The binder, an antibody Fv, covered a surface made of two helices and neighboring loops and strands on a winged helix-turn-helix domain-containing protein from Eubacteriales. All structures and binding effects described here were computed, not measured.

Target sequence: MTHHEFAVLAYLARHPGWVFSASQIYEAVWDRDGEHCGTAVASVISQIRRKLTPDTPKGGYIRTVLGSGYKFESVI

Starting design: VH: QVQLVQSGAEVKKPGASVKVSCKASGYTIADYVTHWVRQAPGQGLEYMGWIFPLLGMINYAQKFQGRVTMTRDTSISTVYMEVRRLRSDDTAVYYCATWLGYSQVWGQGTLVTVSS VL: DIVMTQSPSSLSASVGDRVTITCRASQNILNLVHWYQHEPGKAPKLLIYAASNLQGGVTSRFSGSGSGTDFTLTISTLQPEDFATYYCLQSFSISETFGGGTKVDIK

Modelled complex:
Amino acid sequence: MTHHEFAVLAYLARHPGWVFSASQIYEAVWDRDGEHCGTAVASVISQIRRKLTPDTPKGGYIRTVLGSGYKFESVI
Amino acid sequence: QVQLVQSGAEVKKPGASVKVSCKASGYTIADYVTHWVRQAPGQGLEYMGWIFPLLGMINYAQKFQGRVTMTRDTSISTVYMEVRRLRSDDTAVYYCATWLGYSQVWGQGTLVTVSS
Amino acid sequence: DIVMTQSPSSLSASVGDRVTITCRASQNILNLVHWYQHEPGKAPKLLIYAASNLQGGVTSRFSGSGSGTDFTLTISTLQPEDFATYYCLQSFSISETFGGGTKVDIK
Repeated sequence: MTHHEFAVLAYLARHPGWVFSASQIYEAVWDRDGEHCGTAVASVISQIRRKLTPDTPKGGYIRTVLGSGYKFESVI
Repeated sequence: QVQLVQSGAEVKKPGASVKVSCKASGYTIADYVTHWVRQAPGQGLEYMGWIFPLLGMINYAQKFQGRVTMTRDTSISTVYMEVRRLRSDDTAVYYCATWLGYSQVWGQGTLVTVSS
Repeated sequence: DIVMTQSPSSLSASVGDRVTITCRASQNILNLVHWYQHEPGKAPKLLIYAASNLQGGVTSRFSGSGSGTDFTLTISTLQPEDFATYYCLQSFSISETFGGGTKVDIK
């Protein structure tokens, strides 16, 4: 996994069930203003899902909350 | 029932090390971040860091960088936190904790006393 | 690490009082501040998350506000069970930090 992939996963995993917006994730991990950051965060989330849970239909440990952002949730 | 059970109280001399265990039951410890927090007598809560056993990812608070080591043994549902080169101001109750959605689970605390 | 400066460090109040506690972050942390209640001999209890969201099972006497660097916890009508120490925690950084605490004592 890349530096940003590790960092995003770790950021979400500290607080399972908490929803973090793309801008919150971006500003925390990239240490920059989160304006227009949705593509960068979505791309990293997609790579995490592909690398950790490539065959899971539920999206693995990271859930998208439509209109709000992303959360960590263990799926078994 | 979800539970974190920590190892018992310890008395140490300055310069020694202490390793506190935190055993989980009722959930898969590998899939969750475990946080470590301490409270010295008469002091506030102090965040120490966290471990994510799934990938062995660890973060230490700046104050503890170089003196604290966190490890895992997922085969026995346990994480560990070790403080090296103990000083008298490391006397505290040490807690492990985790977040399971809206719930927080805390260990019972481990008193570590550092005295001559 | 991000420093959380909490004030006051202690206060005395009576049942029925409105209590206000503040935290200031050393940098912009958006709304990623959380408030805990801590009683001796018990584990800390989450009251407010992400600046203003009431945790499930927590009485609506507790409320939170603020964003950026300045945050406030308010207890609208202090009750006997609210005499405790209160802490803010920032989760903006992966290296989380507590404020110094505010002890609320019986007047």

Numbering runs sequentially along each chain. Binder residues are labeled heavy or light, and unlabeled residues belong to the target.

At the start, heavy CDR-H2 lay against the helix bearing target F6, A10 and R14, while CDR-H1 reached Y61 and S74. Heavy CDR-H3 and the light chain surrounded H15 and W18, and light E96 formed a salt bridge with R14.

## Mutant 1: light L32M

Carrying light L32M, the complex appeared as stable as the starting design. In CDR-L1, methionine kept leucine's packing on target F20 and also reached W18, without evident benefit. It was not retained.

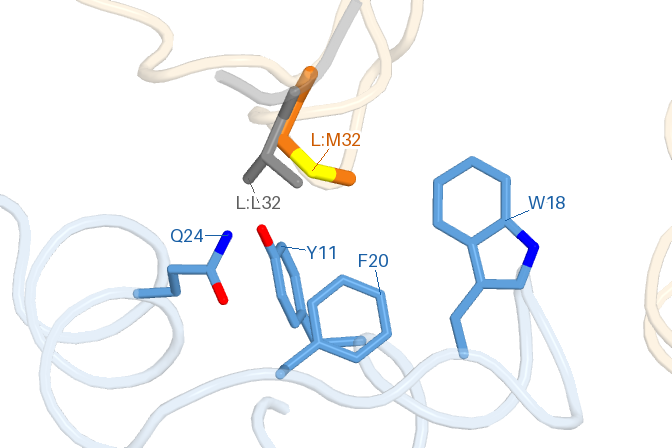
Light L32M near target W18 and F20, with the old side chain in gray, the new one in orange and target residues in blue. Dashes in these pictures mark polar contacts in a single prediction; a bond that most other predictions lack is treated as absent in the text.

## Mutant 2: heavy D31R, W99Y and G101Y

When heavy D31R, W99Y and G101Y were modeled together, the complex was stabilized. In CDR-H1, arginine kept aspartate's packing on target Y61 but lost its hydrogen bonds to Y61 and S74. In CDR-H3, heavy Y99 held H15 but gave up W18. Heavy Y101 packed on P16, G17 and E73 and hydrogen-bonded to the S74 backbone, where glycine had only grazed the surface. No single substitution could be credited, and all three were carried forward.

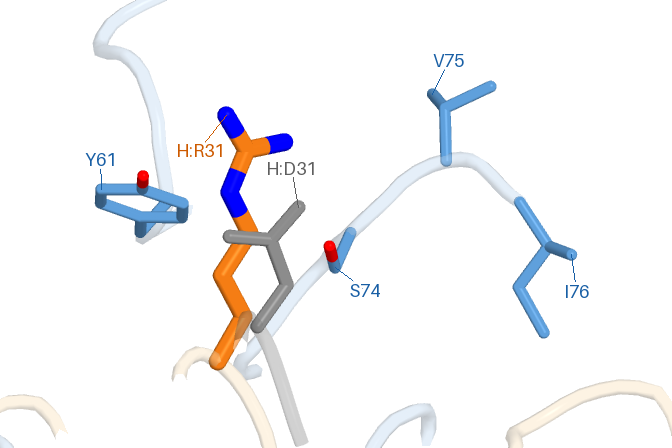
Heavy D31R near target Y61 and S74.

## Mutant 3: light L32I

Given light L32I, predicted binding matched that of the best design so far. Both isomers packed on target F20 and Q24, suggesting that the position of the branch mattered little. Leucine stayed.

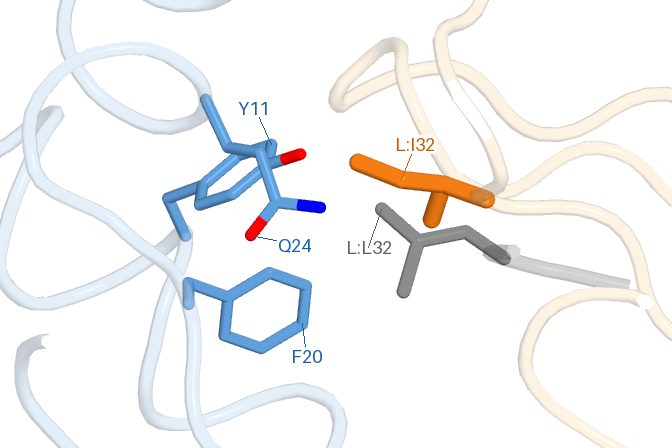
Light L32I near target F20 and Q24.

## Mutant 4: heavy R31I

The heavy R31I mutant was predicted to bind about as well as the best design so far. Isoleucine kept the contact with target Y61 and added packing on S74. The positive charge seemed dispensable, but the substitution was not kept.

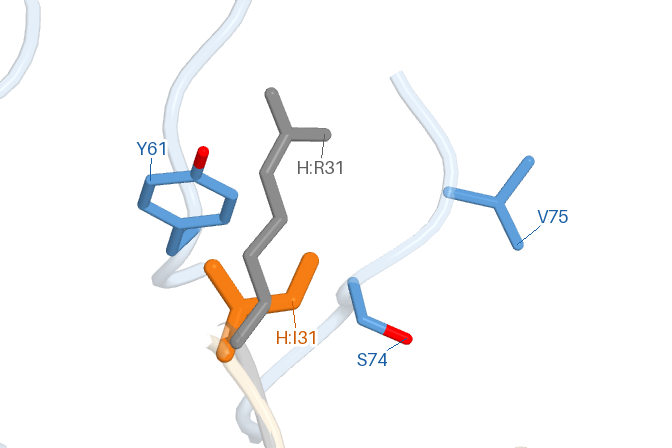
Heavy R31I near target Y61 and S74.

## Mutant 5: heavy Y101D and Y102F, light I94V

With heavy Y101D, heavy Y102F and light I94V, the binder was computed to be comparable to the best design so far. Aspartate gave up tyrosine's packing and its hydrogen bond to target S74. Heavy F102 packed on G17 and W18, where tyrosine had made no lasting contact, and light V94 in CDR-L3 settled against R14, which isoleucine had only brushed. Gains and losses may have canceled, and none of the three was retained.

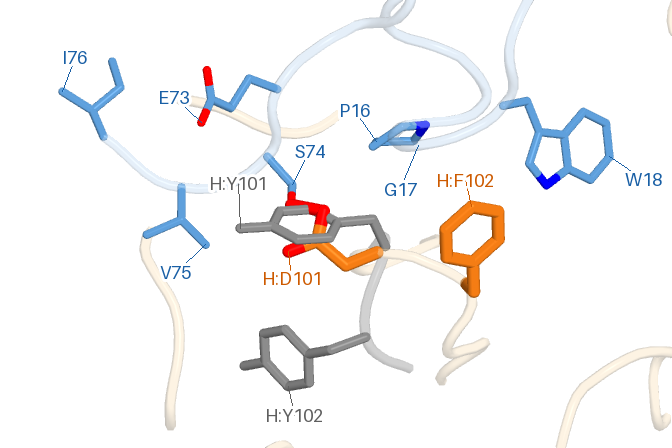
Heavy Y101D and Y102F near target P16, G17, W18 and S74.

## Mutant 6: heavy Y32K, light S91G and S93F

After heavy Y32K, light S91G and light S93F, predicted binding was far looser than in the best design so far. Lysine in CDR-H1 still hydrogen-bonded to target S74 but lost the ring's packing on P16. In CDR-L3, glycine lost serine's packing on H15, although its backbone bonded to both R14 and H15. Light F93 kept the backbone bond to R14 and added no contact. Lost packing or altered loop flexibility may have been responsible, but the effects could not be separated. All three were discarded.

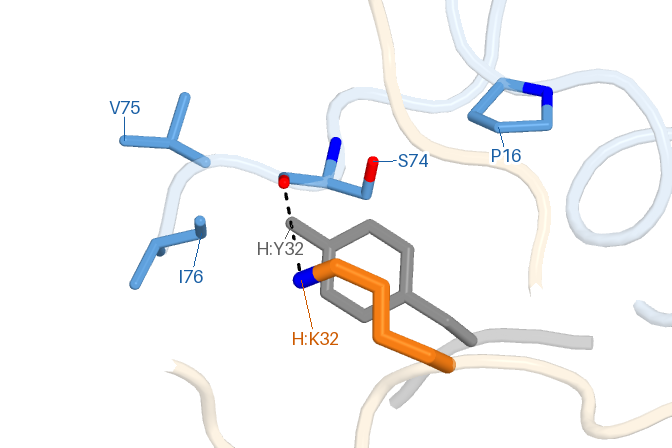
Heavy Y32K near target P16 and S74.

## Mutant 7: heavy G26H

Carrying heavy G26H, the complex appeared as stable as the best design so far. This CDR-H1 glycine had only skimmed target I76, and histidine found no stable partner, as might be expected at the interface rim. Glycine stayed.

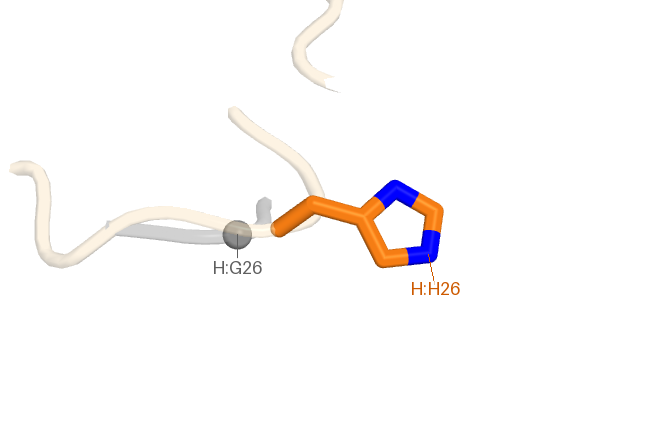
Heavy G26H, with no target residue close enough to be drawn.

## Mutant 8: heavy R31G

When heavy R31G was modeled, the complex was more stable than the best design so far. Packing on target Y61 gave way to a hydrogen bond from the glycine backbone to S74. Elsewhere, heavy T28 gained packing on I76 and light F92 on A28. Since arginine and isoleucine had performed alike, removing the side chain may have let CDR-H1 sit more comfortably against the target's C-terminal segment. Glycine was carried forward.

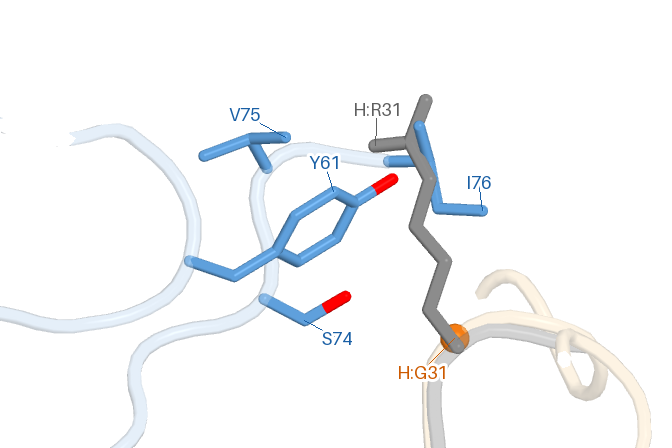
Heavy R31G near target Y61, S74 and I76.

## Mutant 9: heavy Y99F

Given heavy Y99F, expected binding was unaltered from the best design so far. Both rings packed on target H15, implying that the hydroxyl contributed little. The substitution was not kept.

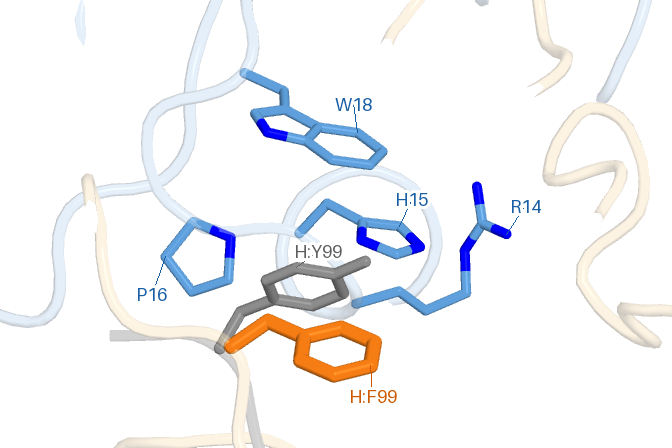
Heavy Y99F near target H15 and W18.

## Mutant 10: heavy Y99W

The heavy Y99W mutant was predicted to bind better than the best design so far. The restored tryptophan packed on target P16 and W18 instead of H15, plausibly because its larger ring spanned the loop better than tyrosine or phenylalanine. CDR-H2 contacts shifted too: heavy W50 gained F6, heavy M57 gained L9, and heavy L55 traded both for L52. Heavy H35 lost its hydrogen bond to the R14 backbone. Tryptophan was carried forward.

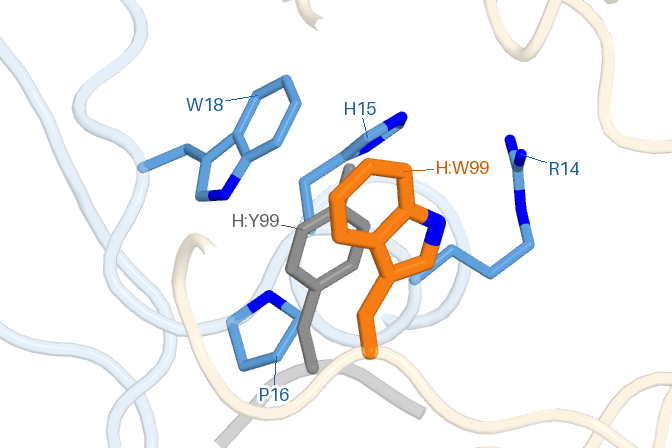
Heavy Y99W near target H15, P16 and W18.

## Mutant 11: heavy Y102F

With heavy Y102F alone, computed binding was comparable to that of the best design so far. Tyrosine by now packed on target W18 and hydrogen-bonded to the G17 backbone. Phenylalanine lost that bond but packed on both residues, an apparently even exchange that was not adopted.

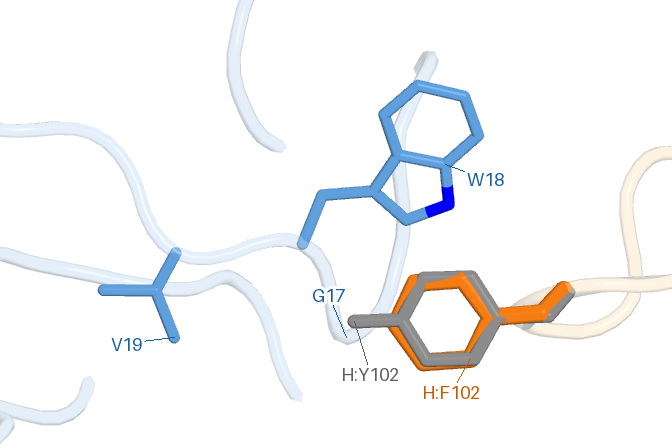
Heavy Y102F near target G17 and W18.

## Mutant 12: heavy Y101D

After heavy Y101D alone, the binder likely bound as before. Aspartate lost the packing on target P16 and G17, but the hydrogen bond from its backbone to W18 persisted. The ring therefore seemed inessential in this background, although tyrosine stayed.

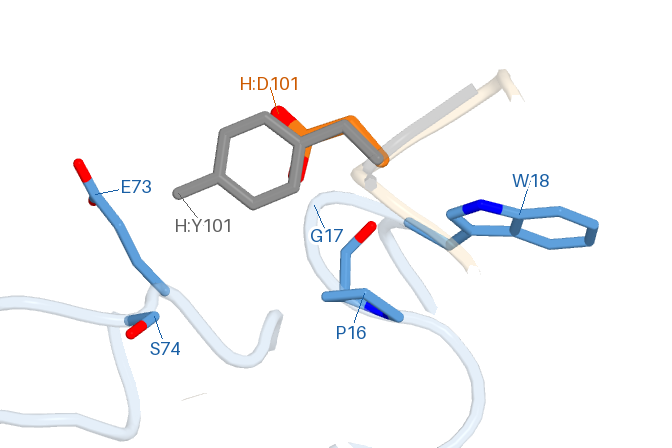
Heavy Y101D near target P16, G17 and W18.

## Mutant 13: light L32M

Carrying light L32M in the newer background, the complex appeared as stable as the best design so far. Leucine now lay among target Y11, H15, W18 and F20, and the similarly hydrophobic methionine met the same aromatic residues. Leucine was kept.

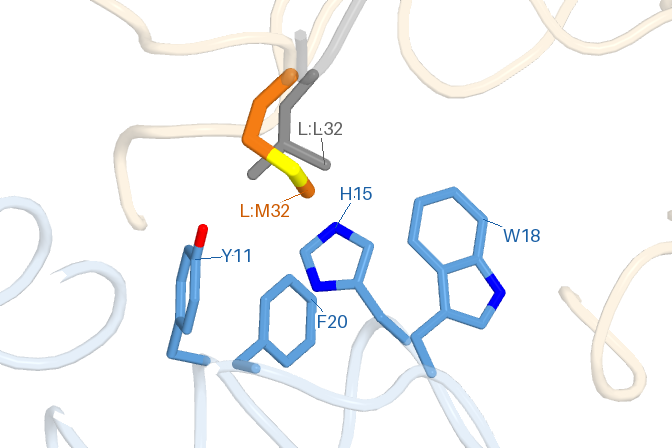
Light L32M near target Y11, H15, W18 and F20.

## Mutant 14: light L32F, Y49E and S93F

When light L32F, Y49E and S93F were modeled together, the complex was less stable than the best design so far. Light F32 kept leucine's partners, framework residue light E49 still touched target W18, and light F93 kept its backbone bond to R14. However, heavy Y32 and heavy W99 lost P16, and heavy H35 lost R14, despite gains for heavy F52 on L9 and heavy Y101 on E73. Extra bulk may have shifted the pose, or a carboxylate may have suited W18 less well than a ring. The cause was not isolated, and all three were discarded.

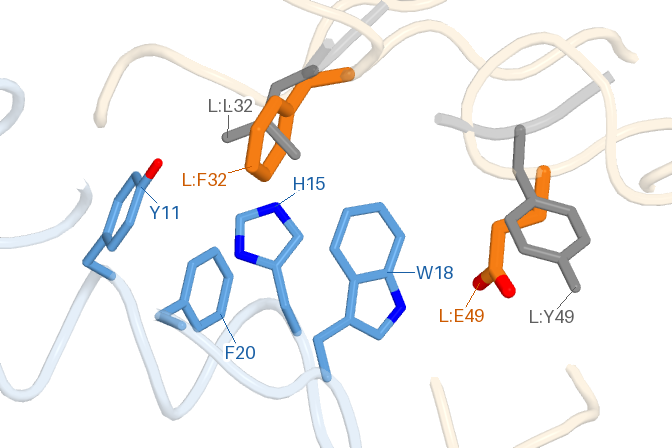
Light L32F and Y49E near target Y11, H15, W18 and F20.

## Mutant 15: light I94V

Given light I94V alone, expected binding matched that of the best design so far. Isoleucine packed on target F6 and A10, whereas the shorter valine only grazed A10 and R14. That packing apparently counted for little, but isoleucine stayed.

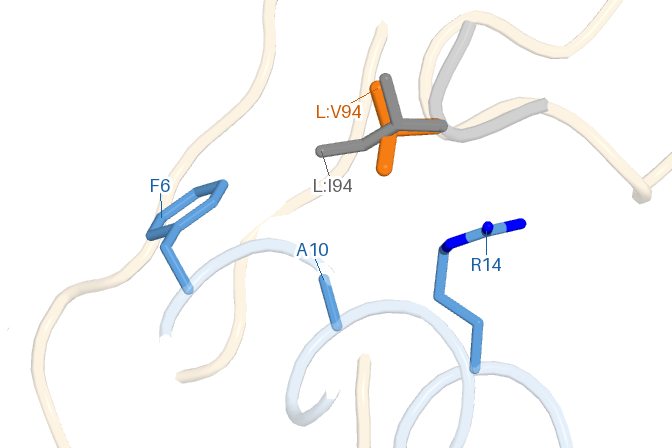
Light I94V near target F6, A10 and R14.

## Mutant 16: heavy T28I

The heavy T28I mutant was predicted to bind much like the best design so far. Both β-branched side chains packed on target I76 from CDR-H1, and added hydrophobicity brought no evident gain. Threonine was kept.

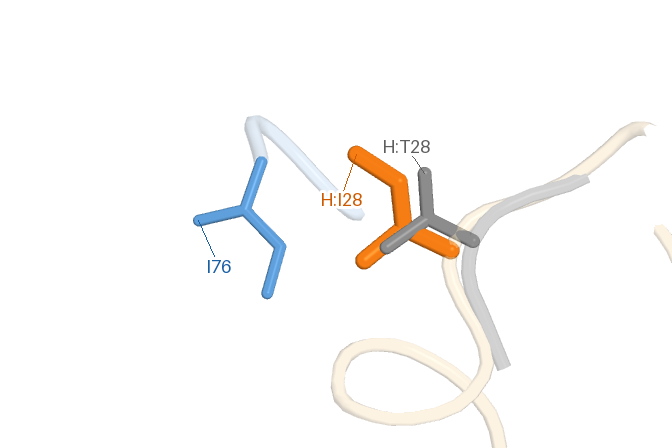
Heavy T28I near target I76.

## Mutant 17: heavy Y102S

With heavy Y102S, computed binding was comparable to that of the best design so far. Serine lost both the hydrogen bond to target G17 and the packing on W18, so the contacts did not explain the unchanged outcome. It was not retained.

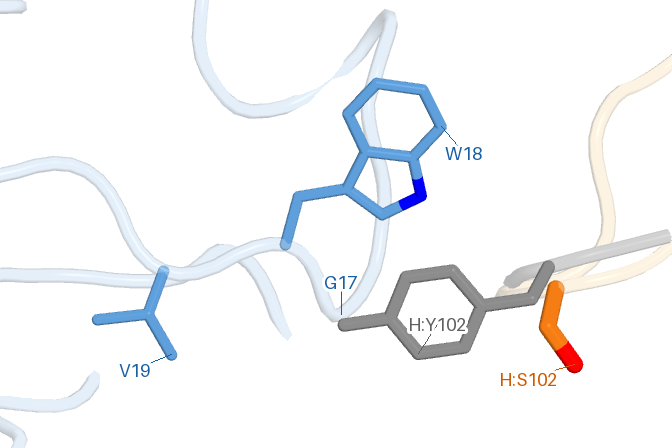
Heavy Y102S near target G17 and W18.

## Final design and target preferences

The best design overall was mutant 10, which differed from the start only by heavy D31G and G101Y. It was predicted to bind far better than the starting design, with a confidently modeled interface.

Final design: VH: QVQLVQSGAEVKKPGASVKVSCKASGYTIAGYVTHWVRQAPGQGLEYMGWIFPLLGMINYAQKFQGRVTMTRDTSISTVYMEVRRLRSDDTAVYYCATWLYYSQVWGQGTLVTVSS VL: DIVMTQSPSSLSASVGDRVTITCRASQNILNLVHWYQHEPGKAPKLLIYAASNLQGGVTSRFSGSGSGTDFTLTISTLQPEDFATYYCLQSFSISETFGGGTKVDIK

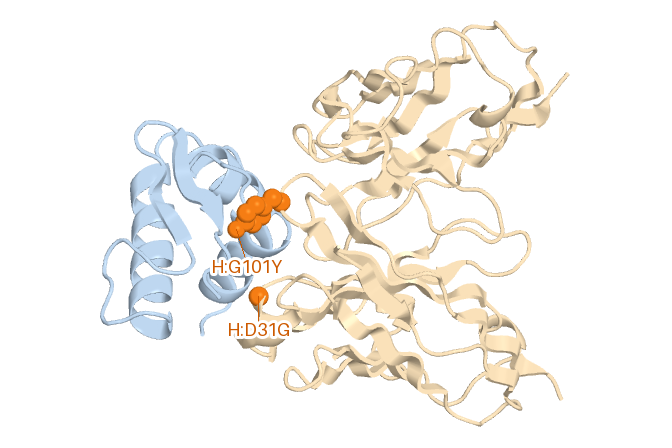
The final complex, with the target in pale blue, the binder in pale orange and side chains that differ from the start as orange spheres.

The modeled interface centered on target R14 through W18. R14 was held by the light E96 carboxylate and the backbones of light S91 and S93, while heavy V33, W50, F52 and M57 covered its helix with hydrophobic side chains. Of these, only the two serines were ever varied, and only in combination with other substitutions.

The predictions most clearly favored tryptophan over smaller rings at heavy 99, against P16 and W18, and glycine over bulky residues at heavy 31, beside S74. They accepted leucine, isoleucine or methionine at light 32, against F20, and tolerated the substitutions tried at heavy 26, 28, 101 and 102 and light 94. They disfavored the combinations that removed the ring at heavy 32 or light 49, each of which also included light S93F. Although no one substitution could be blamed, the predictions favored keeping those tyrosines, along with the serines at light 91 and 93, and avoiding changes that loosened packing around target R14, H15 and P16.